# Mutating an antibody against a helical YgaB family protein

The surface in question is built from helices, with leucines and isoleucines lying among glutamines and charged side chains. It belongs to a YgaB family protein from Ectobacillus, and the binder is an antibody Fv. All structures and binding outcomes here were computed, not measured.

Target sequence: MNEFDRLVEAQLKTMDQLLDLQTTLERYQIAFRTGEDVAEKILDTKQQLQGIQELFEIQTKQIIESFERDQAVHT

Starting antibody: VH: EVKLVESGGGLVQPGGSLSLSCAASGFTYSSGYNTWVRQPPGKALEWLALIRIWGGEETTEYSASVKGRFTISRDNSQSILYLQMNALRAEDSATYYCTRDRTIGFGMAYWGQGTTLTVSS VL: DIQMTQSPASLSVSVGETVTITCRATKNVDGELAWYQQKQGRSPQLLVYAASALADGVPSRFSGSGSGTQFSLRINSLQSEDFGNYYCQHYDDSPYTFGGGTKLEIK

HC and LC mark the antibody's heavy and light chains, each numbered sequentially from its first residue. Every variant was built on and compared with the reference, the best design up to that point. The first reference was the starting antibody, which the modelling could not place reliably on the target.

## LC Ser52Glu + LC Asp92Leu

This variant added an acid to CDR-L2 and removed one from CDR-L3, at positions with no established contacts. Predicted affinity fell. The antibody's placement stayed uncertain, so contacts offered no explanation, and both mutations were dropped.

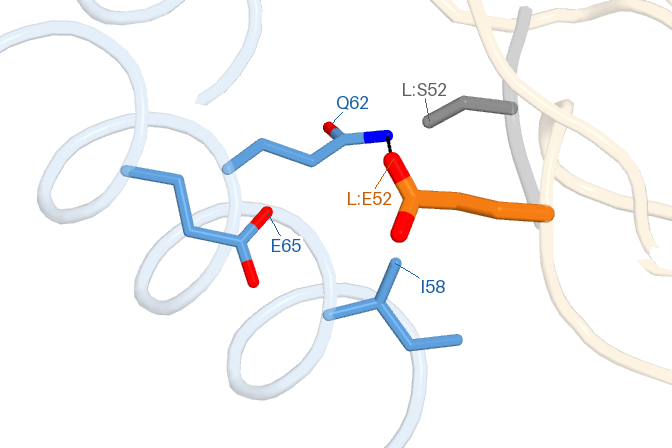
LC Ser52Glu near the target's Ile58, Gln62 and Glu65, with the old side chain in gray, the new one in orange and target residues in blue. These views use one predicted model apiece and draw its polar contacts as dashes; some don't hold up in repeat predictions, and the text doesn't count them.

## HC Thr28Asp + HC Tyr29Trp

Two CDR-H1 residues, also without known partners, became an acid and a larger aromatic. The variant came out behind in the prediction. Again there was no dependable binding geometry to interpret, and the starting antibody remained the reference.

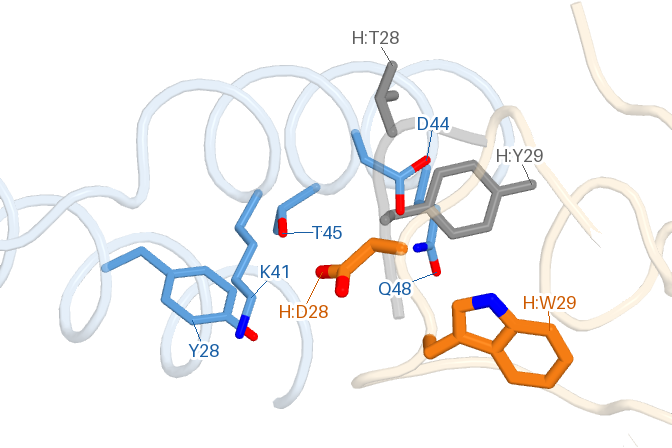
HC Thr28Asp + HC Tyr29Trp near the target's Tyr28, Lys41 and Asp44, with the old binder laid onto the new pose.

## HC Phe106Leu

In CDR-H3, a phenylalanine with no assignable contacts became leucine. Predicted affinity rose, making this the new reference.

The antibody now had a defined position, with HC Leu106 against the target's Gly51 and Leu55. Glycine leaves room on a helix surface for a side chain to approach, and leucine may have fitted there more easily than a rigid ring.

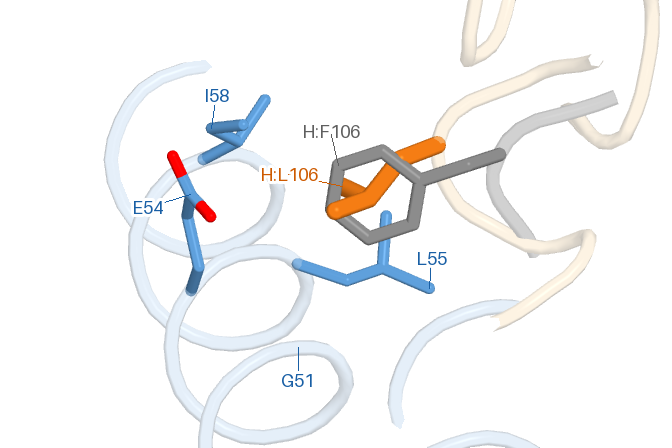
HC Phe106Leu beside the target's Gly51, Glu54, Leu55 and Ile58.

## HC Tyr29His + HC Ser30Tyr

HC Tyr29 rested against the target's Gln47, while HC Ser30 hydrogen-bonded to its Asp44. Replacing both left predicted affinity about level, and the reference stood.

The histidine only grazed the target's Leu43 and Gln47, and the new tyrosine found no stable partner. HC Gly55 lost a backbone hydrogen bond to the target's Arg27, but HC Arg102 reached its Gly51, perhaps offsetting the losses.

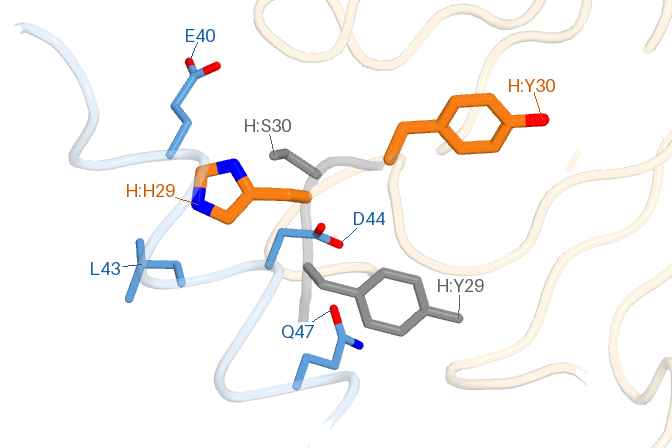
HC Tyr29His + HC Ser30Tyr near the target's Glu40, Leu43, Asp44 and Gln47.

## HC Ile53Ser + HC Trp54Glu

In CDR-H2, HC Ile53 brushed the target's Tyr28 and Gln48, and HC Trp54 lay against its Gln17. With both made polar, predicted affinity fell sharply and the variant was discarded.

The antibody could no longer be placed reliably. Losing so much nonpolar surface, or adding an acid opposite an acid-rich target, could have been responsible.

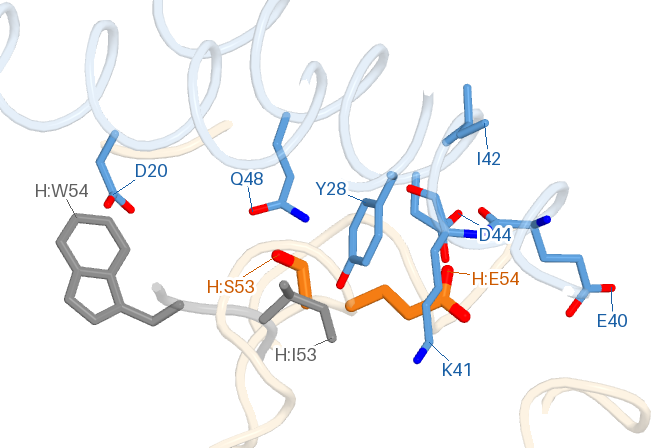
HC Ile53Ser + HC Trp54Glu laid onto the earlier pose, near the target's Asp20, Tyr28, Asp44 and Gln48.

## HC Ser30Thr + HC Leu106Gly

This pair added a methyl group to the serine bonded to the target's Asp44 and removed the side chain covering its Gly51 and Leu55. It came out far behind in the prediction and was not kept.

No clear binding geometry survived. Losing the leucine seemed the likelier cause, since HC position 30 had already tolerated tyrosine, though neither mutation was tested alone.

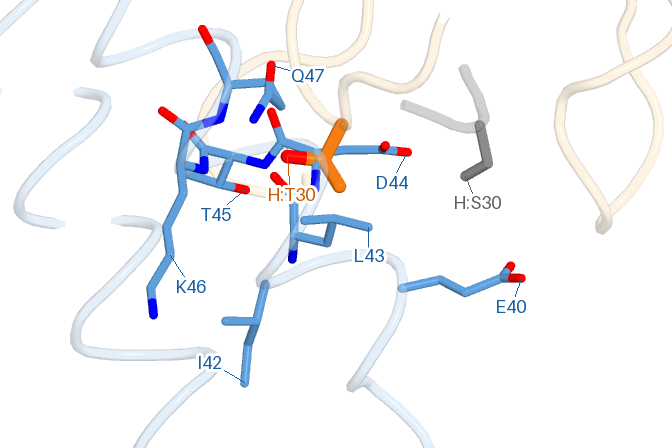
HC Ser30Thr laid onto the earlier pose, near the target's Glu40, Leu43, Asp44 and Gln47.

## HC Gly56Asn + LC Asn28Ile

The backbone of HC Gly56 hydrogen-bonded to the target's Tyr28, and LC Asn28 skimmed its Arg6. Mutating them brought a steep fall in predicted affinity, leaving the reference unchanged.

Placement became uncertain again. Glycine permits backbone angles that other residues find costly, and CDR-H2 may have depended on that freedom.

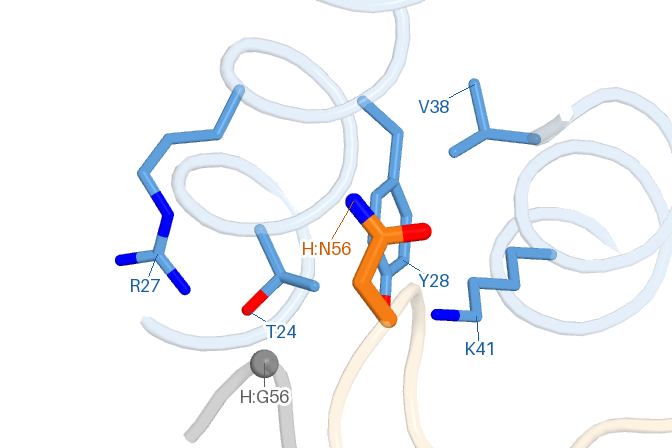
HC Gly56Asn laid onto the earlier pose, near the target's Thr24, Arg27 and Tyr28.

## HC Gly56Ala + LC Ala53Val

The same glycine received just a methyl group, and LC Ala53, in light contact with the target's Ile58 and Gln62, became valine. This variant also came out far behind in the prediction and was set aside.

It too lacked a trustworthy placement. The two results suggested little tolerance for a side chain at HC position 56, although each included an LC mutation.

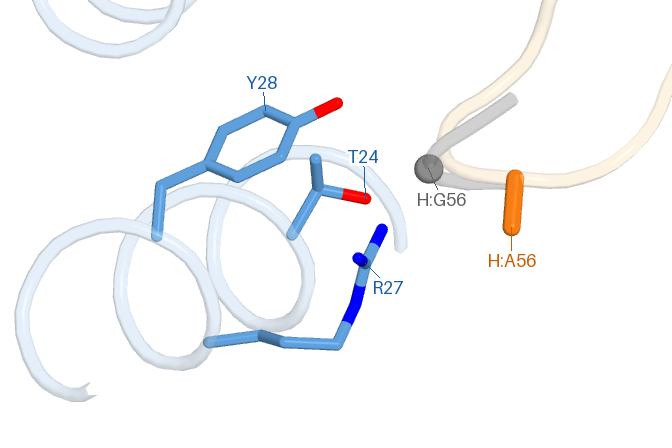
HC Gly56Ala beside the target's Thr24, Arg27 and Tyr28.

## HC Gly105Tyr + LC Glu32Leu

HC Gly105 made only glancing contact with the target's Leu55, as did LC Glu32 with its Lys13. With tyrosine and leucine in their places, predicted affinity rose greatly, and the variant became the reference.

HC Tyr105 covered the target's Ile52 and Leu55, and LC Leu32 also met Leu55. The antibody shifted: HC Trp54 reached the target's Leu21, HC Ile104 met its Gln48, and HC Thr103 hydrogen-bonded to its Gln47 backbone. HC Leu106 left Leu55, and two contacts with the target's arginines disappeared. Burying the hydrophobic patch more fully probably drove the gain, but the mutations' shares could not be separated.

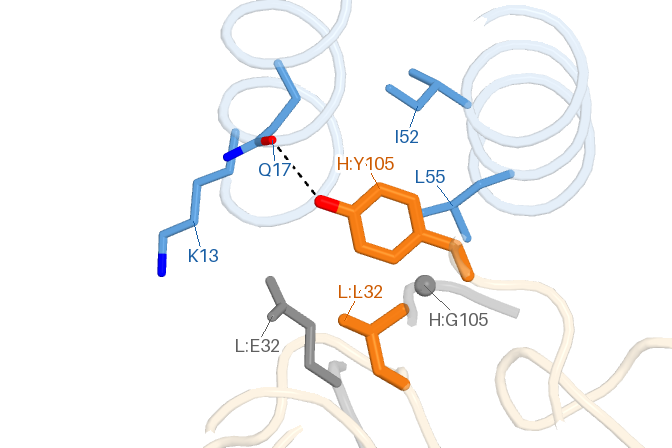
HC Gly105Tyr + LC Glu32Leu around the target's Lys13, Gln17, Ile52 and Leu55.

## HC Thr103Ile + HC Tyr105Leu

Besides bonding to the target's Gln47 backbone, HC Thr103 touched its Gly51, while HC Tyr105 lay over its Ile52 and Leu55. Making both aliphatic lowered predicted affinity, so the reference held.

HC Ile103 gave up the hydrogen bond and sat against the target's Gln50 and Gly51, which HC Leu106 no longer reached. HC Leu105 kept the tyrosine's partners but may have covered them less fully. The contacts did not settle which mutation cost more.

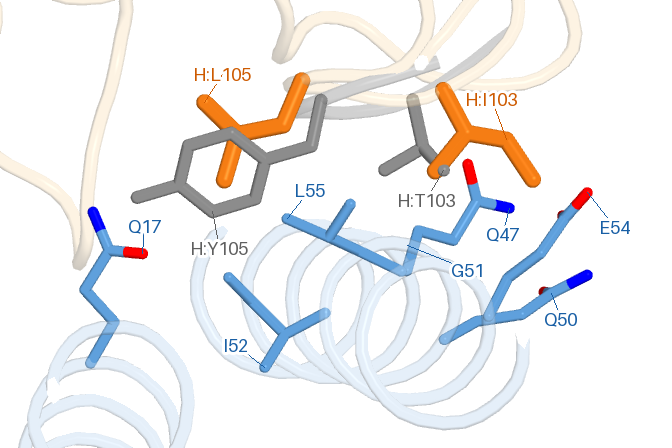
HC Thr103Ile + HC Tyr105Leu near the target's Gln47, Gly51, Ile52 and Leu55.

## HC Ser30Gly + LC Asp30Pro

HC Ser30 now hydrogen-bonded to the target's Glu40. LC Asp30 lay against its Ala10 and formed a salt bridge with its Lys13. Predicted affinity fell heavily when both were replaced, and the pair was dropped.

The glycine only brushed the target's Asp44, and the proline retained Ala10 alone. Hydrogen bonds from HC Thr103 to the target's Gln47 and from LC Ser67 to its Arg6 also vanished. Losing the charge pair, or constraining CDR-L1 with proline, may have loosened the wider interface.

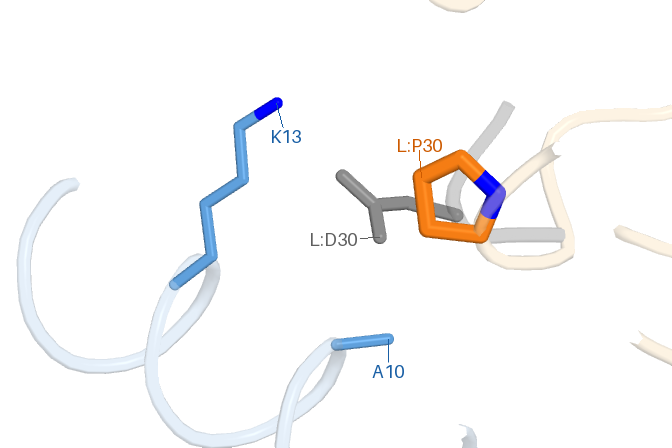
LC Asp30Pro beside the target's Ala10 and Lys13.

## HC Ser31Arg + LC Ala53Thr

HC Ser31 made a backbone hydrogen bond to the target's Asp44, and LC Ala53 rested on its Ile58. The variant came out roughly even in the prediction and was not carried forward.

The arginine formed salt bridges with the target's Glu40 and Asp44, and the threonine stayed on Ile58. HC Tyr29 and HC Ile53 gained contacts, while HC Ser30 and HC Leu106 lost theirs with the target's Glu40 and Gly51, respectively. Exposed salt bridges compete with water, which may explain the lack of net benefit.

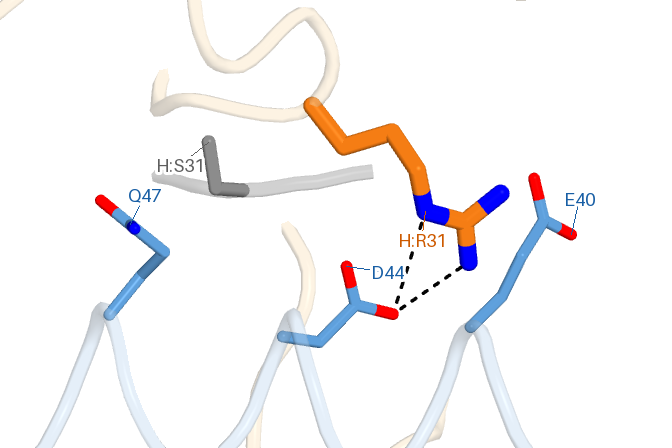
HC Ser31Arg facing the target's Glu40, Asp44 and Gln47.

## HC Ser30Val

Valine alone replaced the serine bonded to the target's Glu40. Predicted affinity held about steady, and the reference was retained.

The valine merely grazed the target's Asp44, so the hydrogen bond appeared dispensable. That pointed toward LC Asp30Pro as the source of the earlier large loss, although glycine could have had its own effect on CDR-H1.

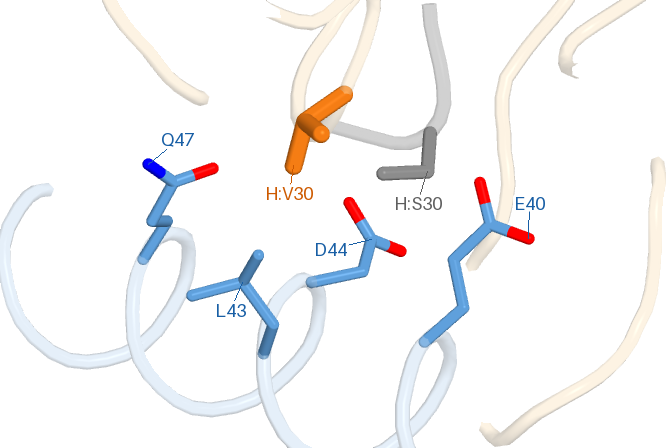
HC Ser30Val near the target's Glu40, Leu43 and Asp44.

## HC Gly55Tyr + HC Thr103Leu

HC Gly55 reached the target's Tyr28 through a backbone hydrogen bond, and HC Thr103 still engaged its Gln47 and Gly51. With larger side chains at both positions, the variant came out ahead in the prediction and became the reference.

HC Tyr55 spread across the target's Asp20, Leu21 and Thr24, hydrogen-bonding to Asp20. HC Leu103 lay along its Gln47, Gln50 and Gly51. HC Ile104 took over from HC Leu106 at Gly51, and HC Tyr105 reached the target's Gln17. The added coverage, from either mutation or both, probably outweighed the two hydrogen bonds surrendered.

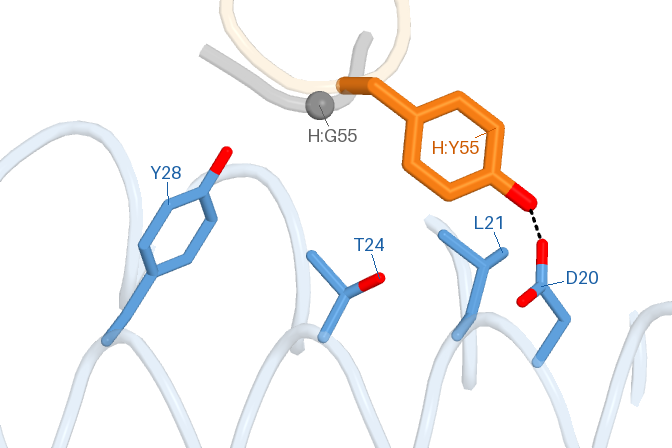
HC Gly55Tyr beside the target's Asp20, Leu21, Thr24 and Tyr28.

## HC Tyr55Leu + HC Leu106Phe

Leucine replaced the tyrosine spanning the target's Asp20, Leu21 and Thr24, and phenylalanine returned at HC position 106, where leucine now touched the target's Glu54. Predicted affinity fell, and neither mutation was kept.

HC Leu55 lost the target's Thr24 and the hydrogen bond to Asp20, while LC Ser67 lost its bond to Arg6. HC Phe106 contacted the target's Gly51 and Glu54. The missing tyrosine was a plausible cause, but phenylalanine had already trailed leucine at HC position 106, so both may have contributed.

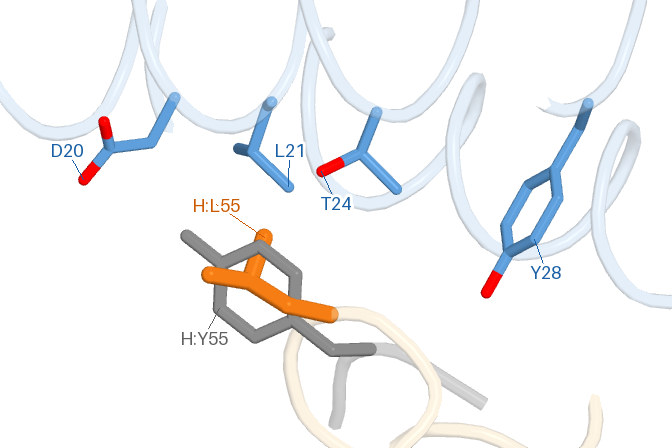
HC Tyr55Leu beside the target's Asp20, Leu21 and Thr24.

## The best design

The best design carried HC Gly55Tyr + HC Thr103Leu + HC Gly105Tyr + HC Phe106Leu + LC Glu32Leu. It came out far ahead of the start in the prediction, with a confidently modelled interface.

Final antibody: VH: EVKLVESGGGLVQPGGSLSLSCAASGFTYSSGYNTWVRQPPGKALEWLALIRIWYGEETTEYSASVKGRFTISRDNSQSILYLQMNALRAEDSATYYCTRDRLIYLGMAYWGQGTTLTVSS VL: DIQMTQSPASLSVSVGETVTITCRATKNVDGLLAWYQQKQGRSPQLLVYAASALADGVPSRFSGSGSGTQFSLRINSLQSEDFGNYYCQHYDDSPYTFGGGTKLEIK

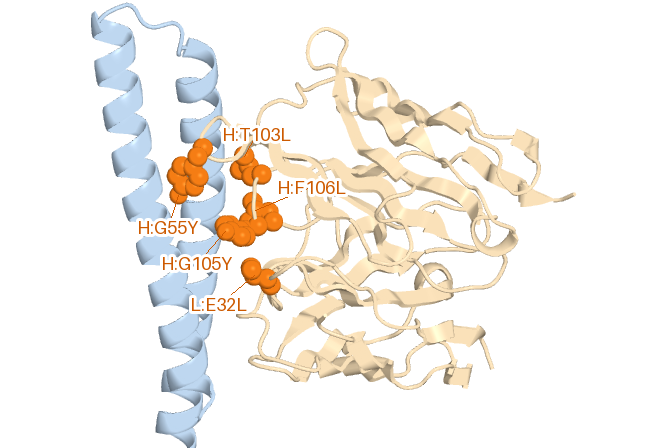
The final complex, with the target in pale blue, the antibody in pale orange and side chains that differ from the start as orange spheres.

## What this target wants

The predictions favored hydrophobic coverage around the target's Gly51, Ile52 and Leu55, supplied by HC Leu103, HC Ile104, HC Tyr105 and LC Leu32. At HC position 106, beside the target's Glu54, they preferred leucine to phenylalanine. A second patch around the target's Leu21 suited the aromatics HC Trp54 and HC Tyr55. Tyrosine's combination of ring and hydroxyl served both patches, with HC Tyr55 bonding to the target's Asp20 and HC Tyr105 to its Gln17.

Around this core, the modelled interface paired LC Asp30 with the target's Lys13 and HC Arg102 with its Glu54, while LC Tyr49, Ala50 and Ala53 covered its Ile58. Changes in CDR-H1 opposite the target's Glu40 and Asp44 brought no predicted gain, even with new salt bridges.

The predictions argued against a side chain at HC position 56, polar replacements at HC positions 53 and 54, glycine at HC position 106, leucine in place of either new tyrosine, and proline at LC position 30. Each of these warnings came from paired mutations, so the blame on any single position remains an inference.